User: A tyrosine lies amid the site where my antibody Fv meets its target, a putative zinc ribbon domain-containing protein from Lactobacillales. What surrounds it?

Target: MAQKVFCQSCGMPLQNKADFGTNKDGSFSTEYCSYCYLNGEFVDPNATVASMIAVGEKGIEQNPQMGKITKFFLKKMYPMQVKNLKRWK

Starting Fv: VH: QVQLQESGPGLVKPSETLSLTCTVSGFSIEDDHTHWVRQAPGKGLEWLGVILSEELTFYNTPFTSRLTISVDTSKNQFSLKLSSVTAADTAVYYCARRDADPNFHWGQGTLVTVSS VL: EIVLTQSPDFQSVTPKEKVTITCRASQSVGLLFHWYQQKPDQSPKLLIKHASELVSGIPSRFSGSGSGTDFTLTINSLEAEDAATYYCQQELIGFSTFGQGTKLEIK

A model of the two together, with the target as the first chain:
Amino acid sequence: MAQKVFCQSCGMPLQNKADFGTNKDGSFSTEYCSYCYLNGEFVDPNATVASMIAVGEKGIEQNPQMGKITKFFLKKMYPMQVKNLKRWK
Amino acid sequence: QVQLQESGPGLVKPSETLSLTCTVSGFSIEDDHTHWVRQAPGKGLEWLGVILSEELTFYNTPFTSRLTISVDTSKNQFSLKLSSVTAADTAVYYCARRDADPNFHWGQGTLVTVSS
Amino acid sequence: EIVLTQSPDFQSVTPKEKVTITCRASQSVGLLFHWYQQKPDQSPKLLIKHASELVSGIPSRFSGSGSGTDFTLTINSLEAEDAATYYCQQELIGFSTFGQGTKLEIK
Repeated sequence: MAQKVFCQSCGMPLQNKADFGTNKDGSFSTEYCSYCYLNGEFVDPNATVASMIAVGEKGIEQNPQMGKITKFFLKKMYPMQVKNLKRWK
Repeated sequence: QVQLQESGPGLVKPSETLSLTCTVSGFSIEDDHTHWVRQAPGKGLEWLGVILSEELTFYNTPFTSRLTISVDTSKNQFSLKLSSVTAADTAVYYCARRDADPNFHWGQGTLVTVSS
Repeated sequence: EIVLTQSPDFQSVTPKEKVTITCRASQSVGLLFHWYQQKPDQSPKLLIKHASELVSGIPSRFSGSGSGTDFTLTINSLEAEDAATYYCQQELIGFSTFGQGTKLEIK
């Protein structure tokens, strides 16, 4: 099973080309998604770990590919997972 | 060049399921994110959802119980199903592709009328 | 849910005038914010991405500004072909919404 790479800002899995954000030189980021990172900068530099957790919990809840039990446990674990992401340490 | 084309029945009866296909050419559908958006006659744009990958989709909250968005990579197609339709679901339905820049590439749209 | 509120809903304008359309988000979206133009019977057309980046091929009379919650689209010298409906869009973490639209007509 291939190891997934996750956005170090929001926790979104990175797989497809459009998932990756961009560095200052226009190359793709290896660490941040296209919804968090643009031209070497975070698109919302005033975001906090709390605001990021709130947005990500909505994303978990709104994903129909994920079962109810998985959503429940992931939402419980997600705050700690975000706090351990590179952007927030 | 990237092209998106919506297709499906133009008329659907109330309580039935609206079913649409978006056919993409010019790029692999695995590279980009595909949105579905609708617009009732004379009204604004209403976002329905996005598929980022086969395992990651988001639906707009009012539609979570009725909407299914899926992808068939072998046919280079996206599908939208909306169950239990009413006259309020009459709209032009668009698919739109978001790339990494981002650029948004829109289909021409297809009108679906819900009527007895 | 993030609500985008545009102002005005409708504006009748004389050619060559400056037009300003605003969009307010119910919470910060940073720079994940775009402007679209839609003419009758056409698909939406992206004008401005990331609040202020002009899309290639869009006339320079269009500009955008703002970040966070308050955003502005400006048409510096209105042309007749700019009669259209304009929408703002946010896409925070992939989840998107549109403003209700602003219709511009030429006097």

Advisor: That is Y35. Target residues have no prefix here, while H: and L: mark the binder's heavy and light chains, each numbered sequentially. Every structure and every effect on binding is a computed prediction, not a measurement.

H:H33, H:R98, L:L32 and L:E91 gather around Y35. CDR-H1 meets N16 through D19, and CDR-H2 covers M12, P13, G59 and Q62 through Q65. The light chain reaches C10, L38, V43 and V55. This design is the parent sequence until a step improves on it.

User: What does H:D32→F + H:L56→V do?

Advisor: Computed binding stays about level, so the parent sequence stands. Either side chain at H:32 only grazes A18, and valine rests on P13 as leucine does. CDR-H1 loses backbone hydrogen bonds to N16 and A18, perhaps offset by new bonds to N63 and S34 and by H:L52 meeting Y35.

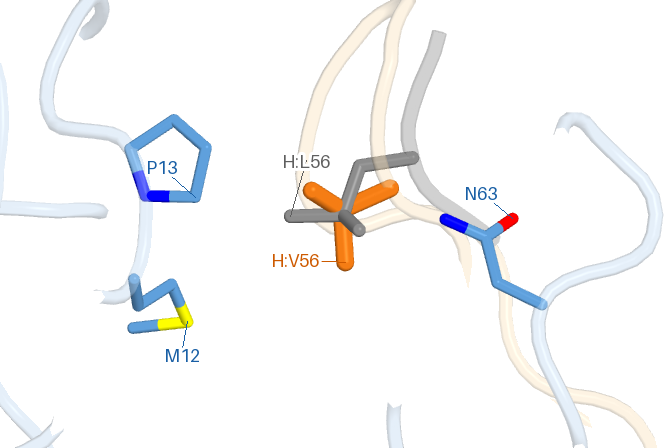
H:L56→V near M12, P13 and N63, with the old side chain gray, the new one orange and target residues blue. Each close-up shows one of several predicted models, with close polar atoms joined by dashes; the discussion ignores those that don't recur across predictions.

User: And H:Y59→V + L:G30→Y?

Advisor: The predicted effect is negative. H:V59 still touches P64 but lacks the tyrosine's main-chain hydrogen bond with Q62, and H:T57 slips off P64. L:Y30 lies against D44, which the glycine hardly reaches. The lost bond is a plausible cause, though neither replacement is tested alone.

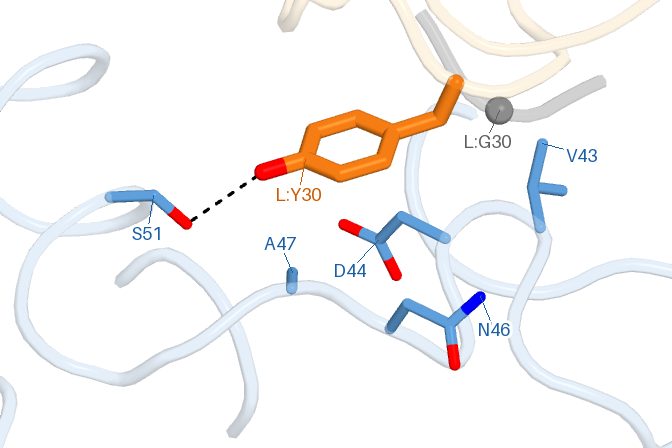
L:G30→Y with V43, D44 and nearby target residues.

User: How about H:T57→Q + H:F58→N?

Advisor: That pair scores below the parent sequence. Threonine sits against P64 and Q65, and phenylalanine against G59 and N63, whereas the two amides merely skim this surface. The bond between H:Y59 and Q62 goes too, as does the contact of H:L56 with P13, suggesting that CDR-H2 loosens.

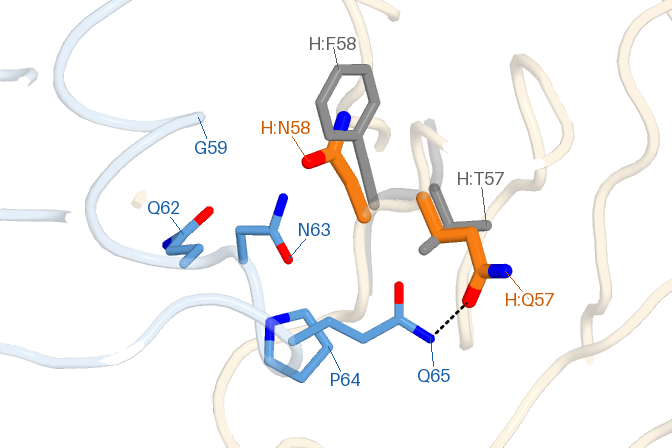
H:T57→Q + H:F58→N beside G59 and Q62 through Q65.

User: What happens with H:E55→H + L:I93→T?

Advisor: Computed binding goes down. H:H55 makes backbone hydrogen bonds to N63 and Q65, which the glutamate scarcely meets, but H:Y59 again loses its bond with Q62. L:T93 keeps the isoleucine's contact with V55 and gives up C10. A smaller, polar side chain may suit that hydrophobic patch poorly.

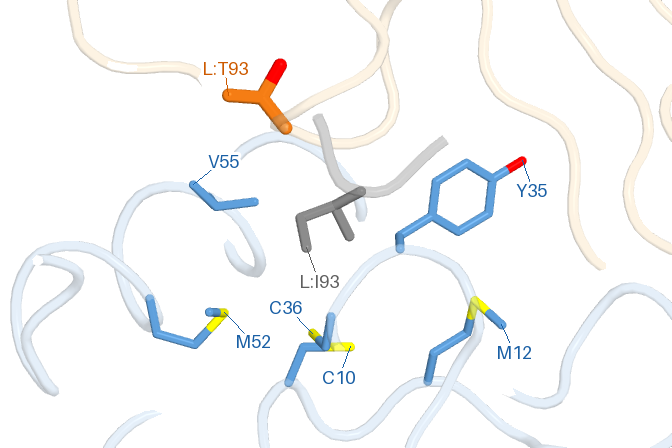
L:I93→T among C10, M12, Y35, C36, M52 and V55.

User: What about H:F58→Y?

Advisor: The predicted effect is neutral, and the replacement is not kept. The ring stays on G59 but leaves N63, while H:L52 picks up Y35. An added hydroxyl seems tolerable in this setting.

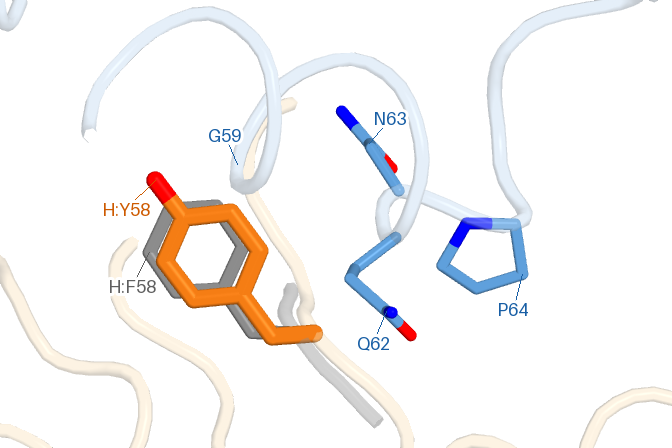
H:F58→Y next to G59, Q62, N63 and P64.

User: And H:L52→S + H:R98→H?

Advisor: This gives a large predicted loss. In the parent sequence, H:L52 covers M12 and has a backbone hydrogen bond to N16, while H:R98 bonds to S34 and leans on Y35. The variant cannot be placed reliably on the target, so its contacts are unknown. Losing hydrophobic cover over M12 is one possible reason.

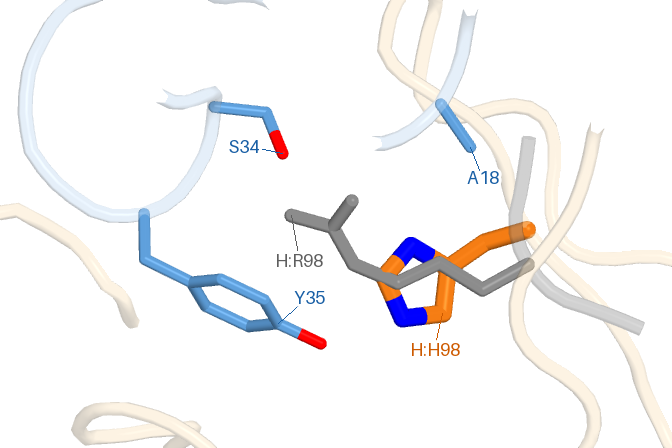
H:R98→H with A18, S34 and Y35.

User: What comes of H:H33→Y + H:A100→L?

Advisor: The design is predicted to bind far more weakly. Both original residues touch A18, and the histidine also hydrogen-bonds to D19 and Y35. No dependable arrangement emerges for the new complex. Two larger side chains may crowd A18, but either could be responsible.

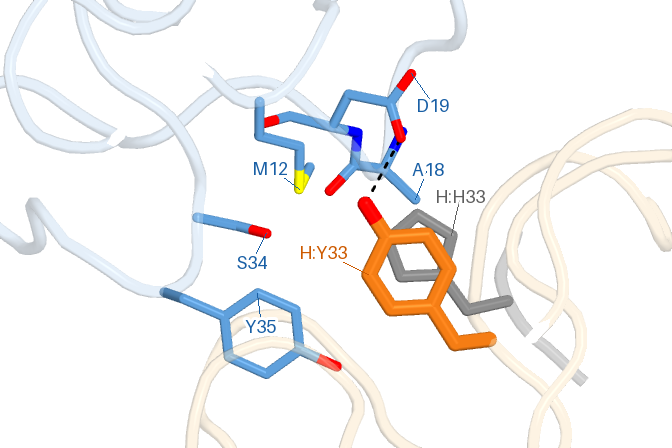
H:H33→Y with M12, A18, D19, S34 and Y35.

User: How does H:D31→N + H:L56→D fare?

Advisor: It scores far below the parent sequence. H:D31 normally lies against K17 and pairs its backbone with A18, and H:L56 rests on P13. With the variant's position uncertain, I can only infer a cause: a carboxylate may be costly against nonpolar proline, and removing a negative charge near K17 may also hurt.

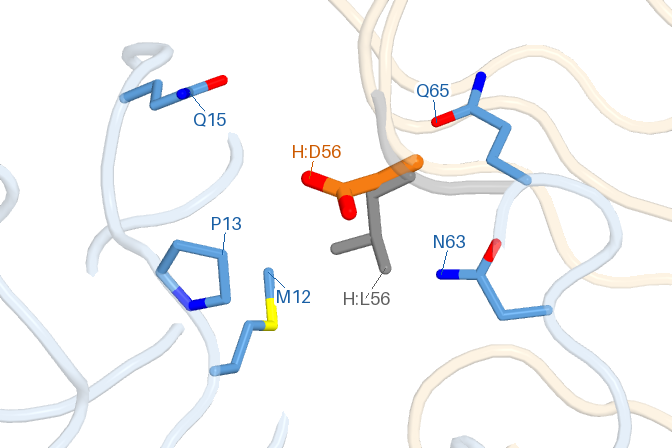
H:L56→D with M12, P13, Q15, N63 and Q65.

User: What does L:I93→L do?

Advisor: There is little predicted change, so isoleucine stays. Leucine retains C10 and V55 and adds M52, while H:F58 leaves N63. The patch appears to accept either branched hydrophobic shape.

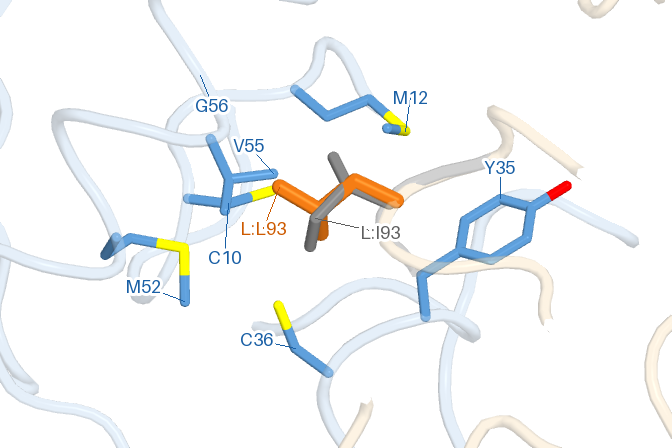
L:I93→L amid target residues including C10, M52 and V55.

User: And H:E30→S?

Advisor: It scores level with the parent sequence and is not adopted. Both residues make a backbone hydrogen bond to N16, which probably explains why the side chain matters little.

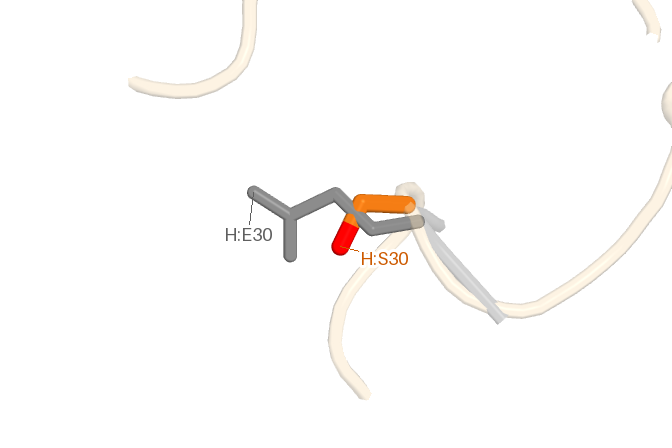
H:E30→S, with no target residue near enough to draw.

User: How about H:E55→S?

Advisor: Computed binding holds roughly steady, leaving the parent sequence as it is. Glutamate only brushes K4, N63 and Q65, and serine brushes the latter two. H:T57 loses its contact with Q65 at no evident cost.

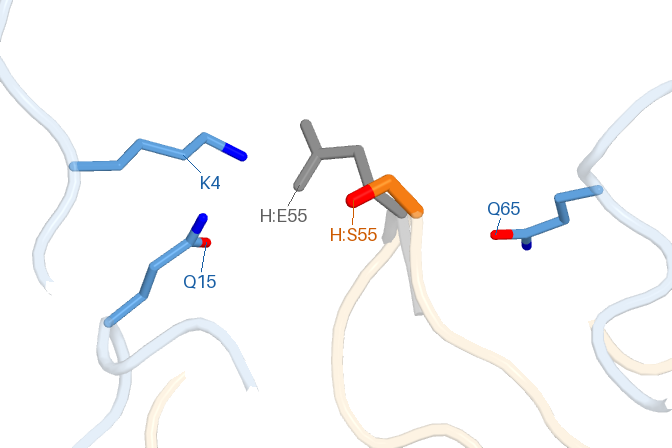
H:E55→S with K4, Q15 and Q65.

User: What happens with H:T57→M?

Advisor: It brings a predicted gain, and this design becomes the parent sequence. Methionine lies on P64 and Q65 just as threonine does, and L:F95 now meets G59. The longer, flexible, nonpolar side chain may fit the proline surface better, though such similar contacts do not settle the reason.

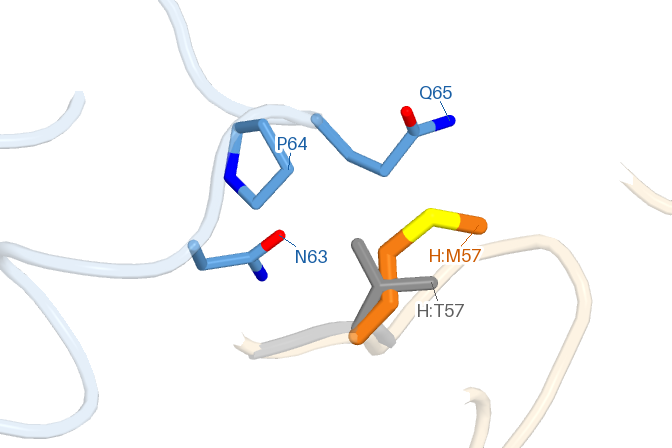
H:T57→M beside N63, P64 and Q65.

User: And H:E54→N + H:R98→F?

Advisor: The design is predicted to bind much more tightly, so both replacements join H:M57 in the parent sequence. H:E54 has a backbone hydrogen bond to Q65. H:N54 instead bonds to the backbone of P13, nestles against Q15 and D19, and makes a backbone bond to D19. H:F98 gives up the arginine's hold on S34 and Y35 and finds no lasting target contact.

Their neighbours rearrange. H:H33 trades its bond to D19 for one to S34, H:L52 meets Y35, and H:S53 bonds to N16, while CDR-H1 loses its backbone bonds to N16 and A18. A short, neutral amide plausibly fits beside acidic D19 better than glutamate would, but the phenylalanine could enable the shift, so the credit belongs to the pair.

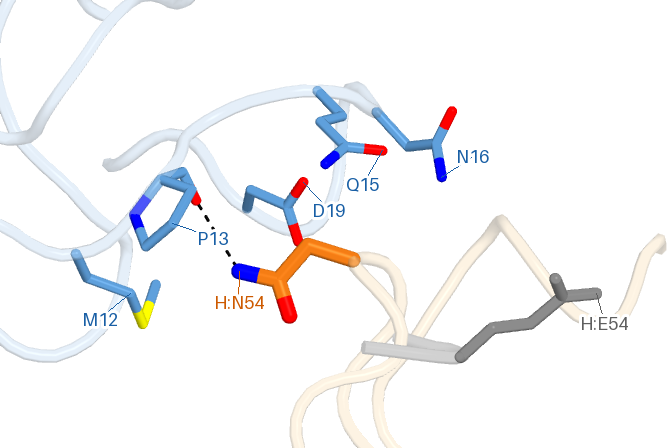
H:E54→N near P13, Q15, N16 and D19, with the old binder laid onto the new pose.

User: What about L:L92→S?

Advisor: The predicted effect is negligible, and leucine remains. Although L:L92 touches V55 in the starting design, in this parent sequence it only grazes Y35, as does serine. There is apparently little to lose.

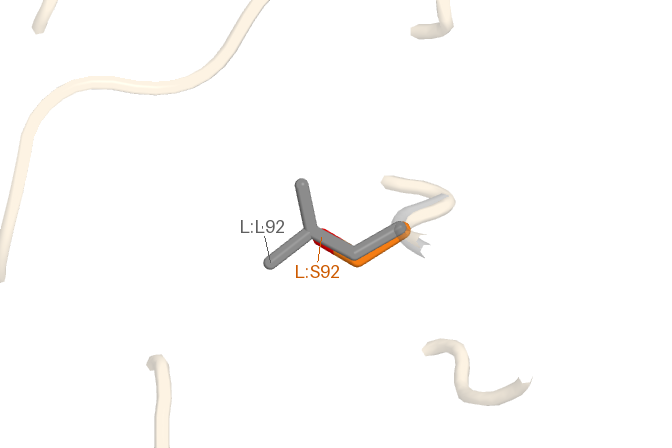
L:L92→S, with no target residue close enough to show.

User: What does H:F58→Y + H:P102→Q do?

Advisor: Computed binding goes down, and the pair is dropped. H:F58 spans G59, Q62 and N63, but tyrosine keeps only G59. H:Q102 reaches L38, whereas the proline has no stable contact. Elsewhere, H:H33 loses its bond to S34, H:Y59 loses a backbone bond to Q62, and L:I93 leaves C10. Since H:F58→Y alone is neutral in an earlier step, the cause may be the removal of a loop-stiffening proline, or a rearranged interface that is less tolerant of tyrosine.

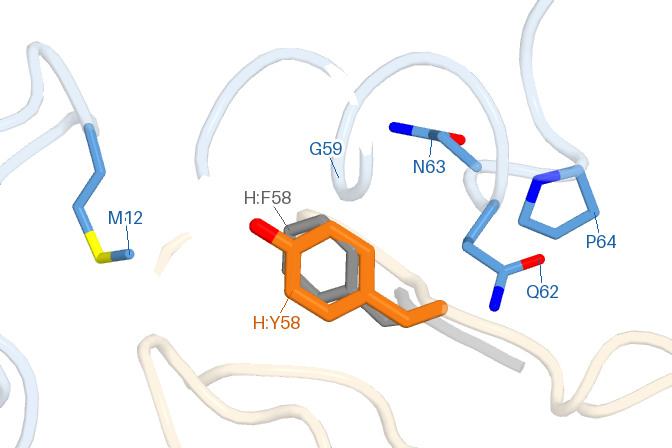
H:F58→Y with M12, G59, Q62, N63 and P64.

User: Which design comes out best overall?

Advisor: The one carrying H:E54→N + H:T57→M + H:R98→F. It scores far above the start, and its interface is modelled with confidence.

Its sequence: VH: QVQLQESGPGLVKPSETLSLTCTVSGFSIEDDHTHWVRQAPGKGLEWLGVILSNELMFYNTPFTSRLTISVDTSKNQFSLKLSSVTAADTAVYYCARFDADPNFHWGQGTLVTVSS VL: EIVLTQSPDFQSVTPKEKVTITCRASQSVGLLFHWYQQKPDQSPKLLIKHASELVSGIPSRFSGSGSGTDFTLTINSLEAEDAATYYCQQELIGFSTFGQGTKLEIK

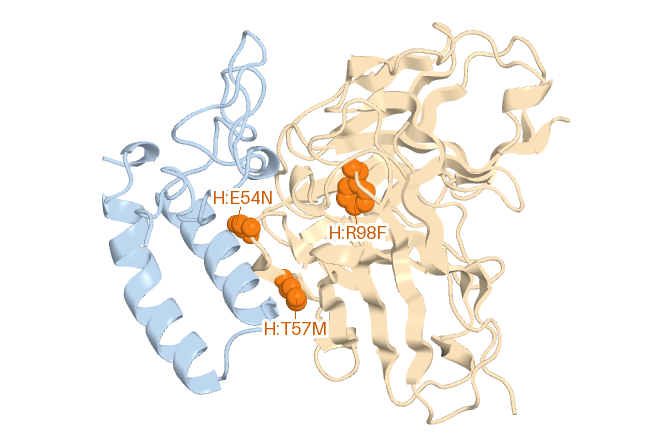
The whole final complex, with the target pale blue, the binder pale orange and the side chains that differ from the start as orange spheres.

User: So what does this target want from a binder?

Advisor: The predictions favor a CDR-H2 that grips two stretches of the target. Along M12 to D19, that means leucine at H:52, nonpolar leucine or valine at H:56, and small hydrogen-bonding residues at H:53 and H:54, with H:N54 supported only in company with H:F98. Along G59 to Q65, it means methionine at H:57, an aromatic ring at H:58, and H:Y59 bonded through its backbone to Q62. A bond between those two disappears in every losing step that has a reliable structure.

Around Y35, the favored design keeps H:H33 and L:L32, with a hydrophobic side chain at L:93 covering C10 and V55. H:30, H:55 and L:92 each tolerate serine.

The predictions argue against amides at both H:57 and H:58. They also suggest avoiding polar residues at H:52 and L:93, a negative charge at H:56, and extra bulk around A18, though each of these warnings rests on a paired replacement.